User: The target is (S)-ureidoglycine aminohydrolase cupin domain-containing protein.

Target sequence: MTAASDLDAQTPGTGAATATEPGAGSASESRSAAGSAPASFAVNIPGIADDELEAEPLDPSQIVSGEPVVTGKVLWESPDGRQIRGIWQITPGVVTDTEANELFVVVSGRATIEVEGGPVLEVGPGDACVLREGDRTQWTVHETLRKAYHISL

Starting minibinder: LKDLEDISPAEPLTVERDPDGEFIYLYNEDGELVYIFDLTEEGPEHEKERRQLRFFLREALKQGNLSSETRATIFEFLASN

The two are predicted to dock like this:
């Protein structure tokens, strides 16, 4: 069982933005209470670029074109259930989303994210992206994109 | 009743916990009961369903279309289940 660390809850700077639906909030191997109490120490989670992920199918109304496949894994959830850290992946296609507060870092892949009433973001490996609660987005996924994220609900 | 995969988290929902605390009920916008989760059941298939429900409810929270009572019920579930 992979224990997510319960790192200091200091969020980066501002109300961090969150990608809605995508791998955010992937229900994952959050374990049974007995063997998987929230981690009380720092933990290293190696190899996330190649980690095996579970299906997290999009709501059909989110798919604009293509046959994107979404997978993910929750690495950590706060005890109050309001913060989630995980891995998320989507294959090429065009999808829409309603975002929560999130910071993510792109591990691999490329996408264009159009924020309604806001910027157009071009994201690729090594980029960090901040999404804000309520942002409505359209993702055009050019290359299968994997991200590591933190969201606040 | 529906399978969870056939319910859209984007549509308005009401989520209630029964008075004895043994079930979670999901109602659609029309007030129809569409899904029940047994909080007391155990087993690998039930744990998989619990993970799917946790994911579904987190997605629903992001939509910004839930009552404060429903939000509170969801967070109580996420914190304890």
């Amino acid at each position: 069982m992979t224990a997510a660390s319960d790192l200091d809850a200091q969020t980066p700077g501002t109300g961090a933005a969150t990608a809605t639906e995508p791998g955010a909030g992937s229900a994952s191997e959050s374990r049974s209470a007995a063997g998987s109490a929230p981690a009380s120490f720092a933990v290293n989670i190696p190899g996330i670029a190649d980690d095996e992920l579970e299906a997290e199918p999009l709501d059909p109304s989110q798919i604009v074109s293509g046959e994107p496949v979404v997978t993910g894994k929750v690495l950590w959830e706060s005890p109050d259930g309001r913060q989630i850290r995980g891995i998320w992946q989507i294959t090429p296609g065009v999808v829409t989303d309603t975002e929560a507060n999130e910071l993510f870092v792109v591990v691999s892949g490329r996408a264009t994210i159009e924020v309604e009433g806001g910027p157009v973001l071009e994201v690729g490996p090594g980029d960090a992206c901040v999404l804000r609660e309520g942002d409505r987005t359209q993702w055009t996924v050019h290359e299968t994109l994997r991200k590591a994220y933190h969201i606040s609900l | 009743l529906k399978d969870l995969e056939d319910i859209s988290p984007a549509e308005p929902l009401t989520v209630e916990r029964d008075p004895d605390g043994e079930f979670i009920y999901l109602y659609n916008e029309d007030g129809e009961l569409v899904y029940i989760f047994d909080l007391t059941e155990e087993g690998p298939e039930h744990e998989k369903e619990r993970r799917q429900l946790r994911f579904f409810l987190r997605e629903a929270l992001k939509q910004g279309n839930l009552s404060s009572e429903t939000r509170a019920t969801i967070f109580e579930f996420l914190a304890s289940n």

Reply: All structures and effects on binding here are computed predictions, not measurements.

User: The first trial puts histidine in place of Arg58, which sits in the binder's first helix, forms a salt bridge with target Glu77 and rests against Ile84 and Leu153. Is that a downgrade?

Reply: Yes, a predicted downgrade. Histidine keeps both hydrophobic contacts, but the salt bridge disappears and the binder sits differently. It probably lacks the reach of arginine's charged tip.

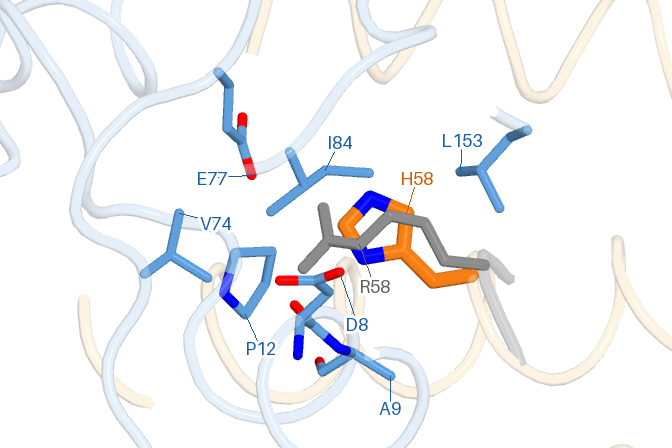
Histidine (orange) in place of Arg58 (gray), with target residues including Glu77, Ile84 and Leu153 in blue. Here and below, any dashes link polar atoms that lie close in one sampled model; the description keeps to bonds found in a majority of the models.

User: How does lysine in place of that same Arg58 alter the interaction?

Reply: The modelled interaction is greatly diminished. Lysine retains the salt bridge and both hydrophobic contacts, yet the binder shifts and its Pro9 leaves target Asp59. Charge alone seems insufficient, so arginine's flat guanidinium group may matter.

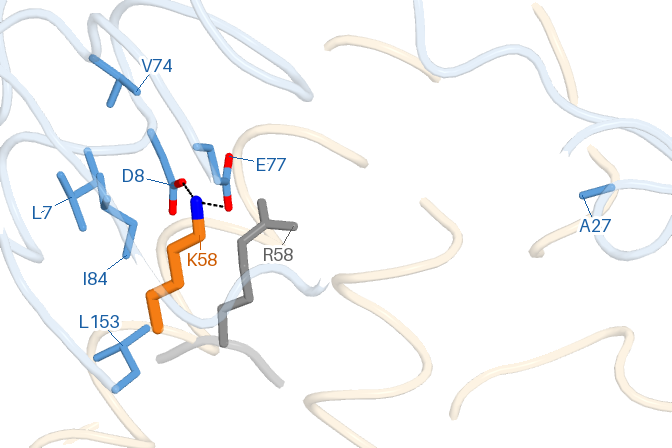
Lysine in place of Arg58, with target Glu77, Ile84 and Leu153.

User: What happens to affinity with histidine in place of Arg58 plus glutamate in place of Lys62, a first-helix residue touching target Ala100?

Reply: Predicted affinity falls sharply, and no reliable binding arrangement emerges. Histidine alone costs less, so glutamate appears to add harm, perhaps through repulsion from target Asp97 and Glu99.

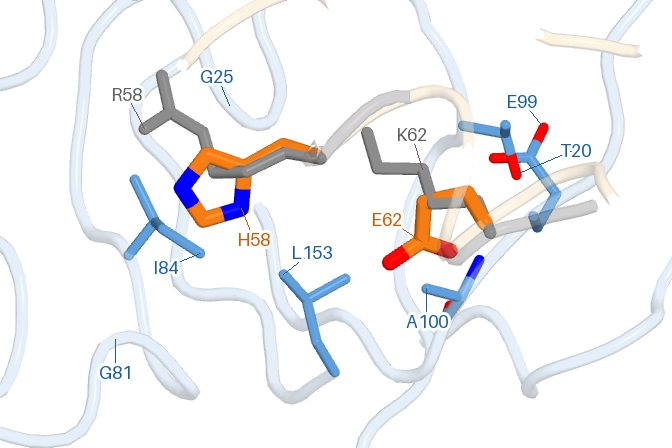
Histidine in place of Arg58 and glutamate in place of Lys62, overlaid on the parent's pose, with target Ile84, Glu99 and Ala100.

User: Binder Phe55, in the first helix, lies against target Glu56, while binder Arg71, in the second, sits near the like-charged target Arg82. Is methionine in place of Phe55 with glycine in place of Arg71 a step down?

Reply: Yes, a large one in the predictions, which cannot place the binder with confidence. Losing the ring may cost packing and glycine may loosen its helix, but the effects cannot be separated.

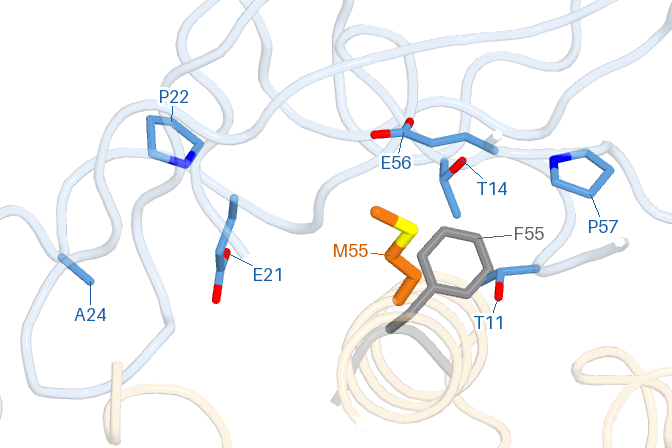
Methionine in place of Phe55, with target Glu56 and Pro57.

User: Phe75, in the binder's second helix, leans on target Arg82 and Leu153. State how isoleucine in place of Phe75 alters the interaction.

Reply: It is predicted to be much weaker, with no dependable docking position. Isoleucine is also hydrophobic, which suggests this patch needs the broad, flat ring.

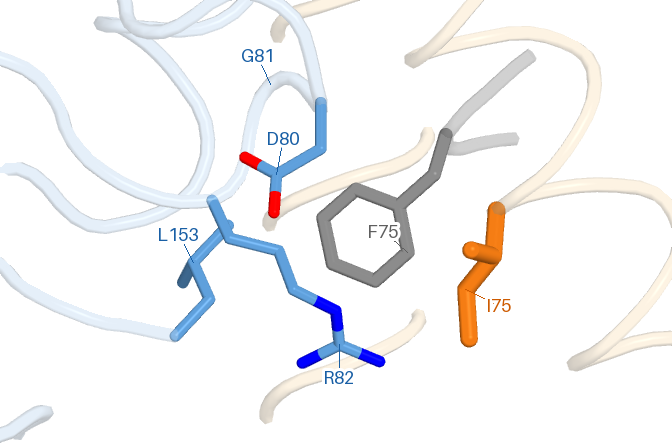
Isoleucine in place of Phe75, with target Arg82 and Leu153.

User: Binder Phe55 and Lys62 touch target Glu56 and Ala100, respectively. What does arginine in place of each do to affinity?

Reply: It lowers the expected affinity. Both contacts persist in a shifted pose, and binder Arg62 adds salt bridges to target Asp97 and Glu99. Those gains do not explain the decline, though losing the aromatic ring might outweigh them.

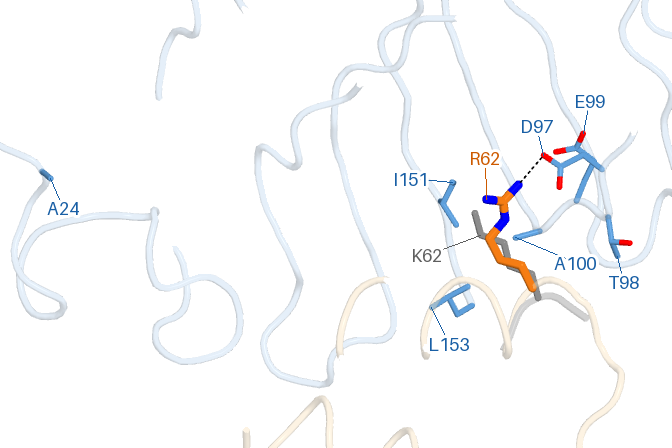
Arginine in place of Lys62, with target Asp97, Glu99 and Ala100.

User: In the binder's first helix, Arg51 grazes target Glu54, and Arg54 forms a salt bridge with target Glu77. Is glutamine in place of Arg51 with alanine in place of Arg54 a downgrade?

Reply: Yes, a severe one as modelled, leaving the binder's placement uncertain. Removing two positive charges facing acidic residues is a plausible cause, though neither substitution can be blamed individually.

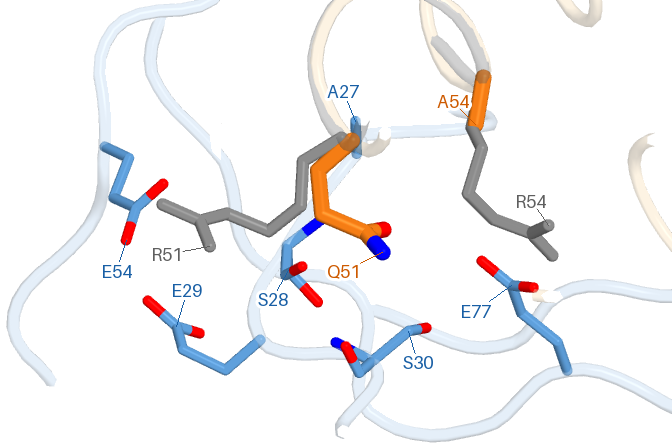
Glutamine in place of Arg51 and alanine in place of Arg54, overlaid on the parent's pose, with target Glu54 and Glu77.

User: How does tyrosine in place of Arg71, the binder's positive charge near target Arg82, change the interaction?

Reply: The computed interaction is diminished. In a different pose, tyrosine hydrogen-bonds to target Glu77 and presses against it, Asp80 and Gly81. These new contacts offer no clear reason for the loss.

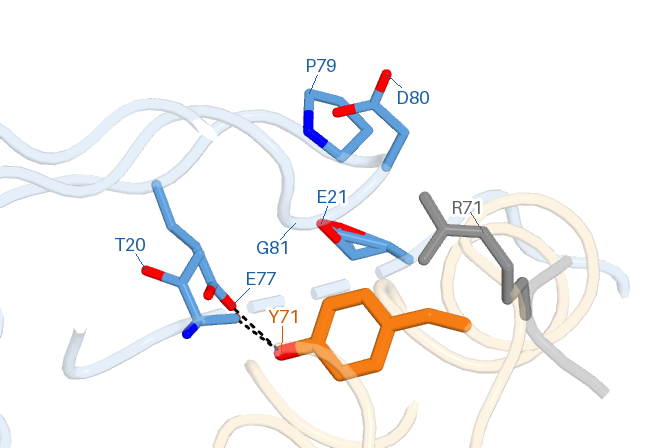
Tyrosine in place of Arg71, with the parent overlaid on the new pose beside target Glu77, Asp80 and Gly81.

User: On the binder's first helix, Glu59 lies near the like-charged target Asp97, and Gln63 brushes target Thr98. What do aspartate in place of Glu59 and serine in place of Gln63 do to affinity?

Reply: They lower predicted affinity greatly. Neither shorter side chain holds a lasting contact, although the binder shifts and its Lys62 gains a hydrogen bond to the backbone of target Thr98. Both replacements favor helices less, which may contribute.

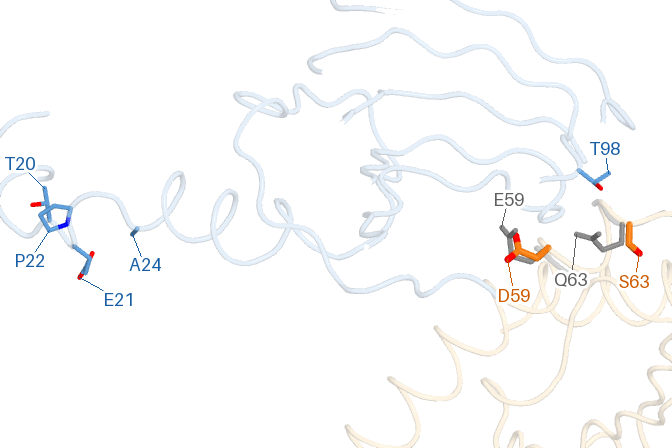
Aspartate in place of Glu59 and serine in place of Gln63, with target Thr98.

User: Is proline in place of Phe55, the binder's ring against target Glu56, a downgrade?

Reply: Yes, a large predicted downgrade, without a trustworthy bound structure. Proline removes the aromatic surface and cannot donate a backbone hydrogen bond, so it probably distorts the helix too.

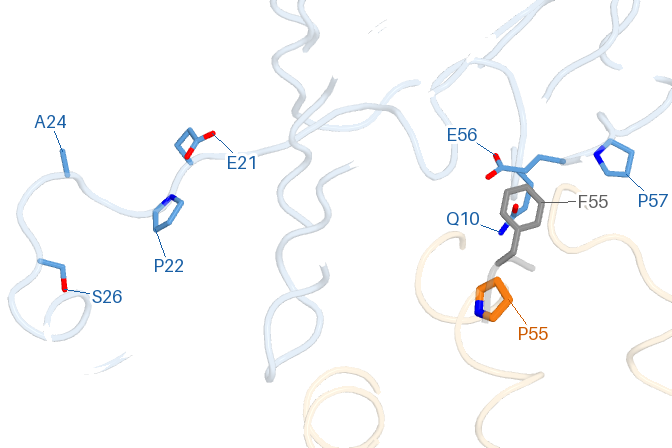
Proline in place of Phe55, with target Glu56 and Pro57.

User: Ala10, in a binder loop, has no consistent target contact. State how methionine in place of Ala10 alters the interaction.

Reply: The modelled interaction is enhanced, and this variant becomes the parent. The binder shifts, with methionine settling against target Asp59 and Gln62. The longer side chain likely reaches surface that alanine cannot.

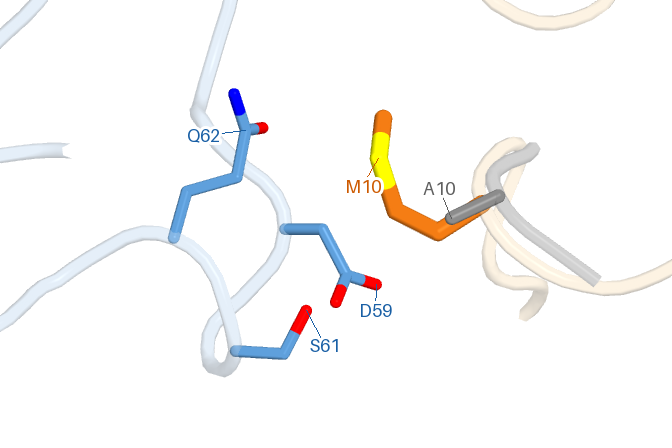
Methionine in place of Ala10, with target Asp59, Ser61 and Gln62.

User: What does glutamine in place of Phe75, which contacts target Arg82 and Leu153, do to this parent's affinity?

Reply: Computed affinity drops steeply. Glutamine touches and hydrogen-bonds to target Arg82 but loses Leu153, while binder Arg71 no longer sits near target Arg82. As with isoleucine, the ring's broad packing seems hard to replace.

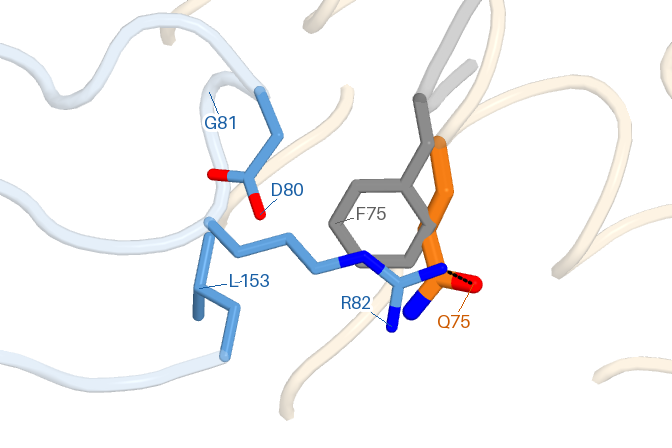
Glutamine in place of Phe75, with target Arg82 and Leu153.

User: Binder Met10 touches target Asp59 and Gln62, and binder Phe55 touches target Glu56. Is leucine in place of Met10 with tyrosine in place of Phe55 a downgrade?

Reply: No, a predicted upgrade, and both substitutions carry forward. Both residues keep those contacts, and tyrosine adds hydrogen bonds to the backbone of target Glu56 and Pro57. The binder shifts, and its Lys62 loses a salt bridge that the parent makes with target Asp97. Adding a hydroxyl while keeping the ring may help, but so may leucine's less flexible shape.

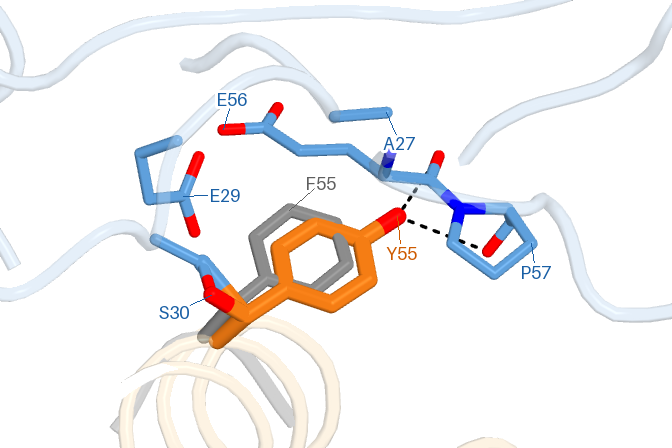
Tyrosine in place of Phe55, with target Glu56 and Pro57.

User: Binder Arg54 pairs with target Glu77. How does lysine in place of Arg54 alter the interaction?

Reply: It is predicted to strengthen, making this the new parent. The salt bridge survives as the binder shifts, so the contacts do not explain the gain.

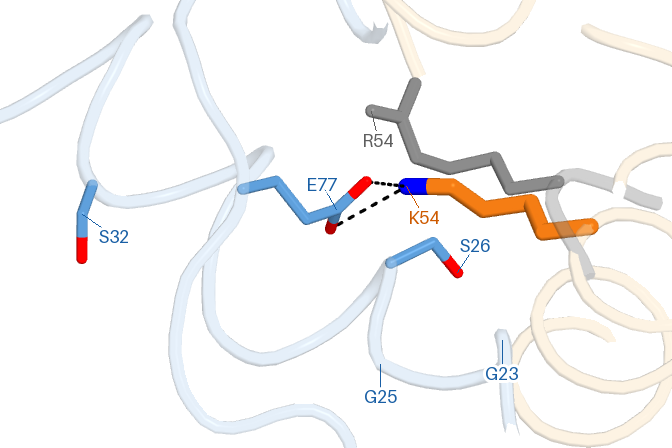
Lysine in place of Arg54, with target Glu77.

User: Binder Arg58 still contacts target Glu77, Ile84 and Leu153. What does alanine in place of Arg58 do to affinity?

Reply: Expected affinity falls far below the parent's, and no convincing pose remains. A methyl group presumably replaces neither the salt bridge nor the packing.

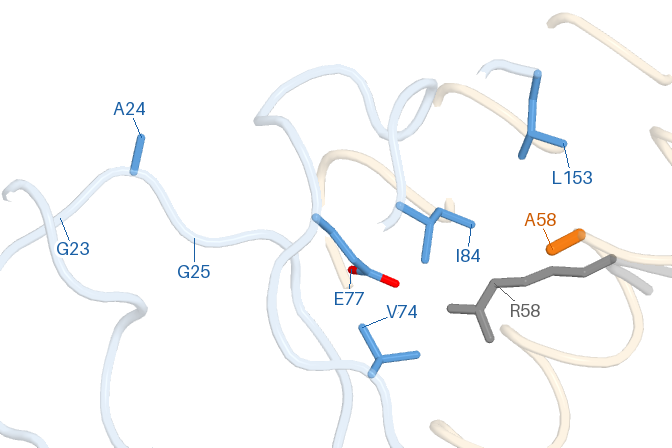
Alanine in place of Arg58, with target Glu77, Ile84 and Leu153.

User: Asn81, at the binder's C-terminus, makes no stable target contact. Is tryptophan in place of Asn81 a step down?

Reply: Yes, according to the predictions, so the parent stays. The binder shifts, and tryptophan finds no lasting partner either, leaving the cause unclear.

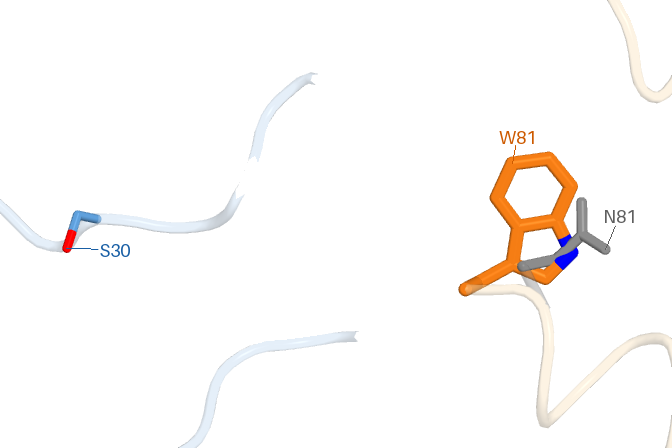
Tryptophan in place of Asn81, with target Ser30.

User: Which design is best overall?

Reply: The one with leucine in place of Ala10, lysine in place of Arg54 and tyrosine in place of Phe55. It is predicted to be far better than the start, with a confidently modelled interface.

Final sequence: LKDLEDISPLEPLTVERDPDGEFIYLYNEDGELVYIFDLTEEGPEHEKERRQLKYFLREALKQGNLSSETRATIFEFLASN

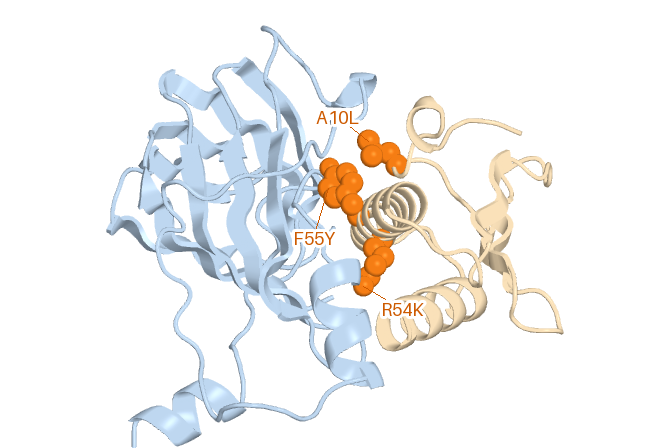
The final complex, with the target pale blue, the binder pale orange and side chains that differ from the start as orange spheres.

User: What does this target want from a binder?

Reply: The predictions favor arginine at binder position 58, spanning target Glu77, Ile84 and Leu153, and phenylalanine at 75, against target Gly81, Arg82 and Leu153. At binder position 54, lysine is the preferred second partner for target Glu77. They also favor a larger hydrophobic side chain at 10, against target Asp59 and Gln62, and an aromatic ring at 55, against target Glu56, with leucine and tyrosine the best pairing tried.

They disfavor replacing binder Arg58 or Phe75, even with similar residues, as well as proline at 55, tyrosine at 71, tryptophan at 81 and probably negative charge at 62. Neutralizing 51 and 54 together, or shortening 59 and 63 together, also fares badly. Extra salt bridges or fewer like-charge neighbors do not by themselves ensure better predicted binding.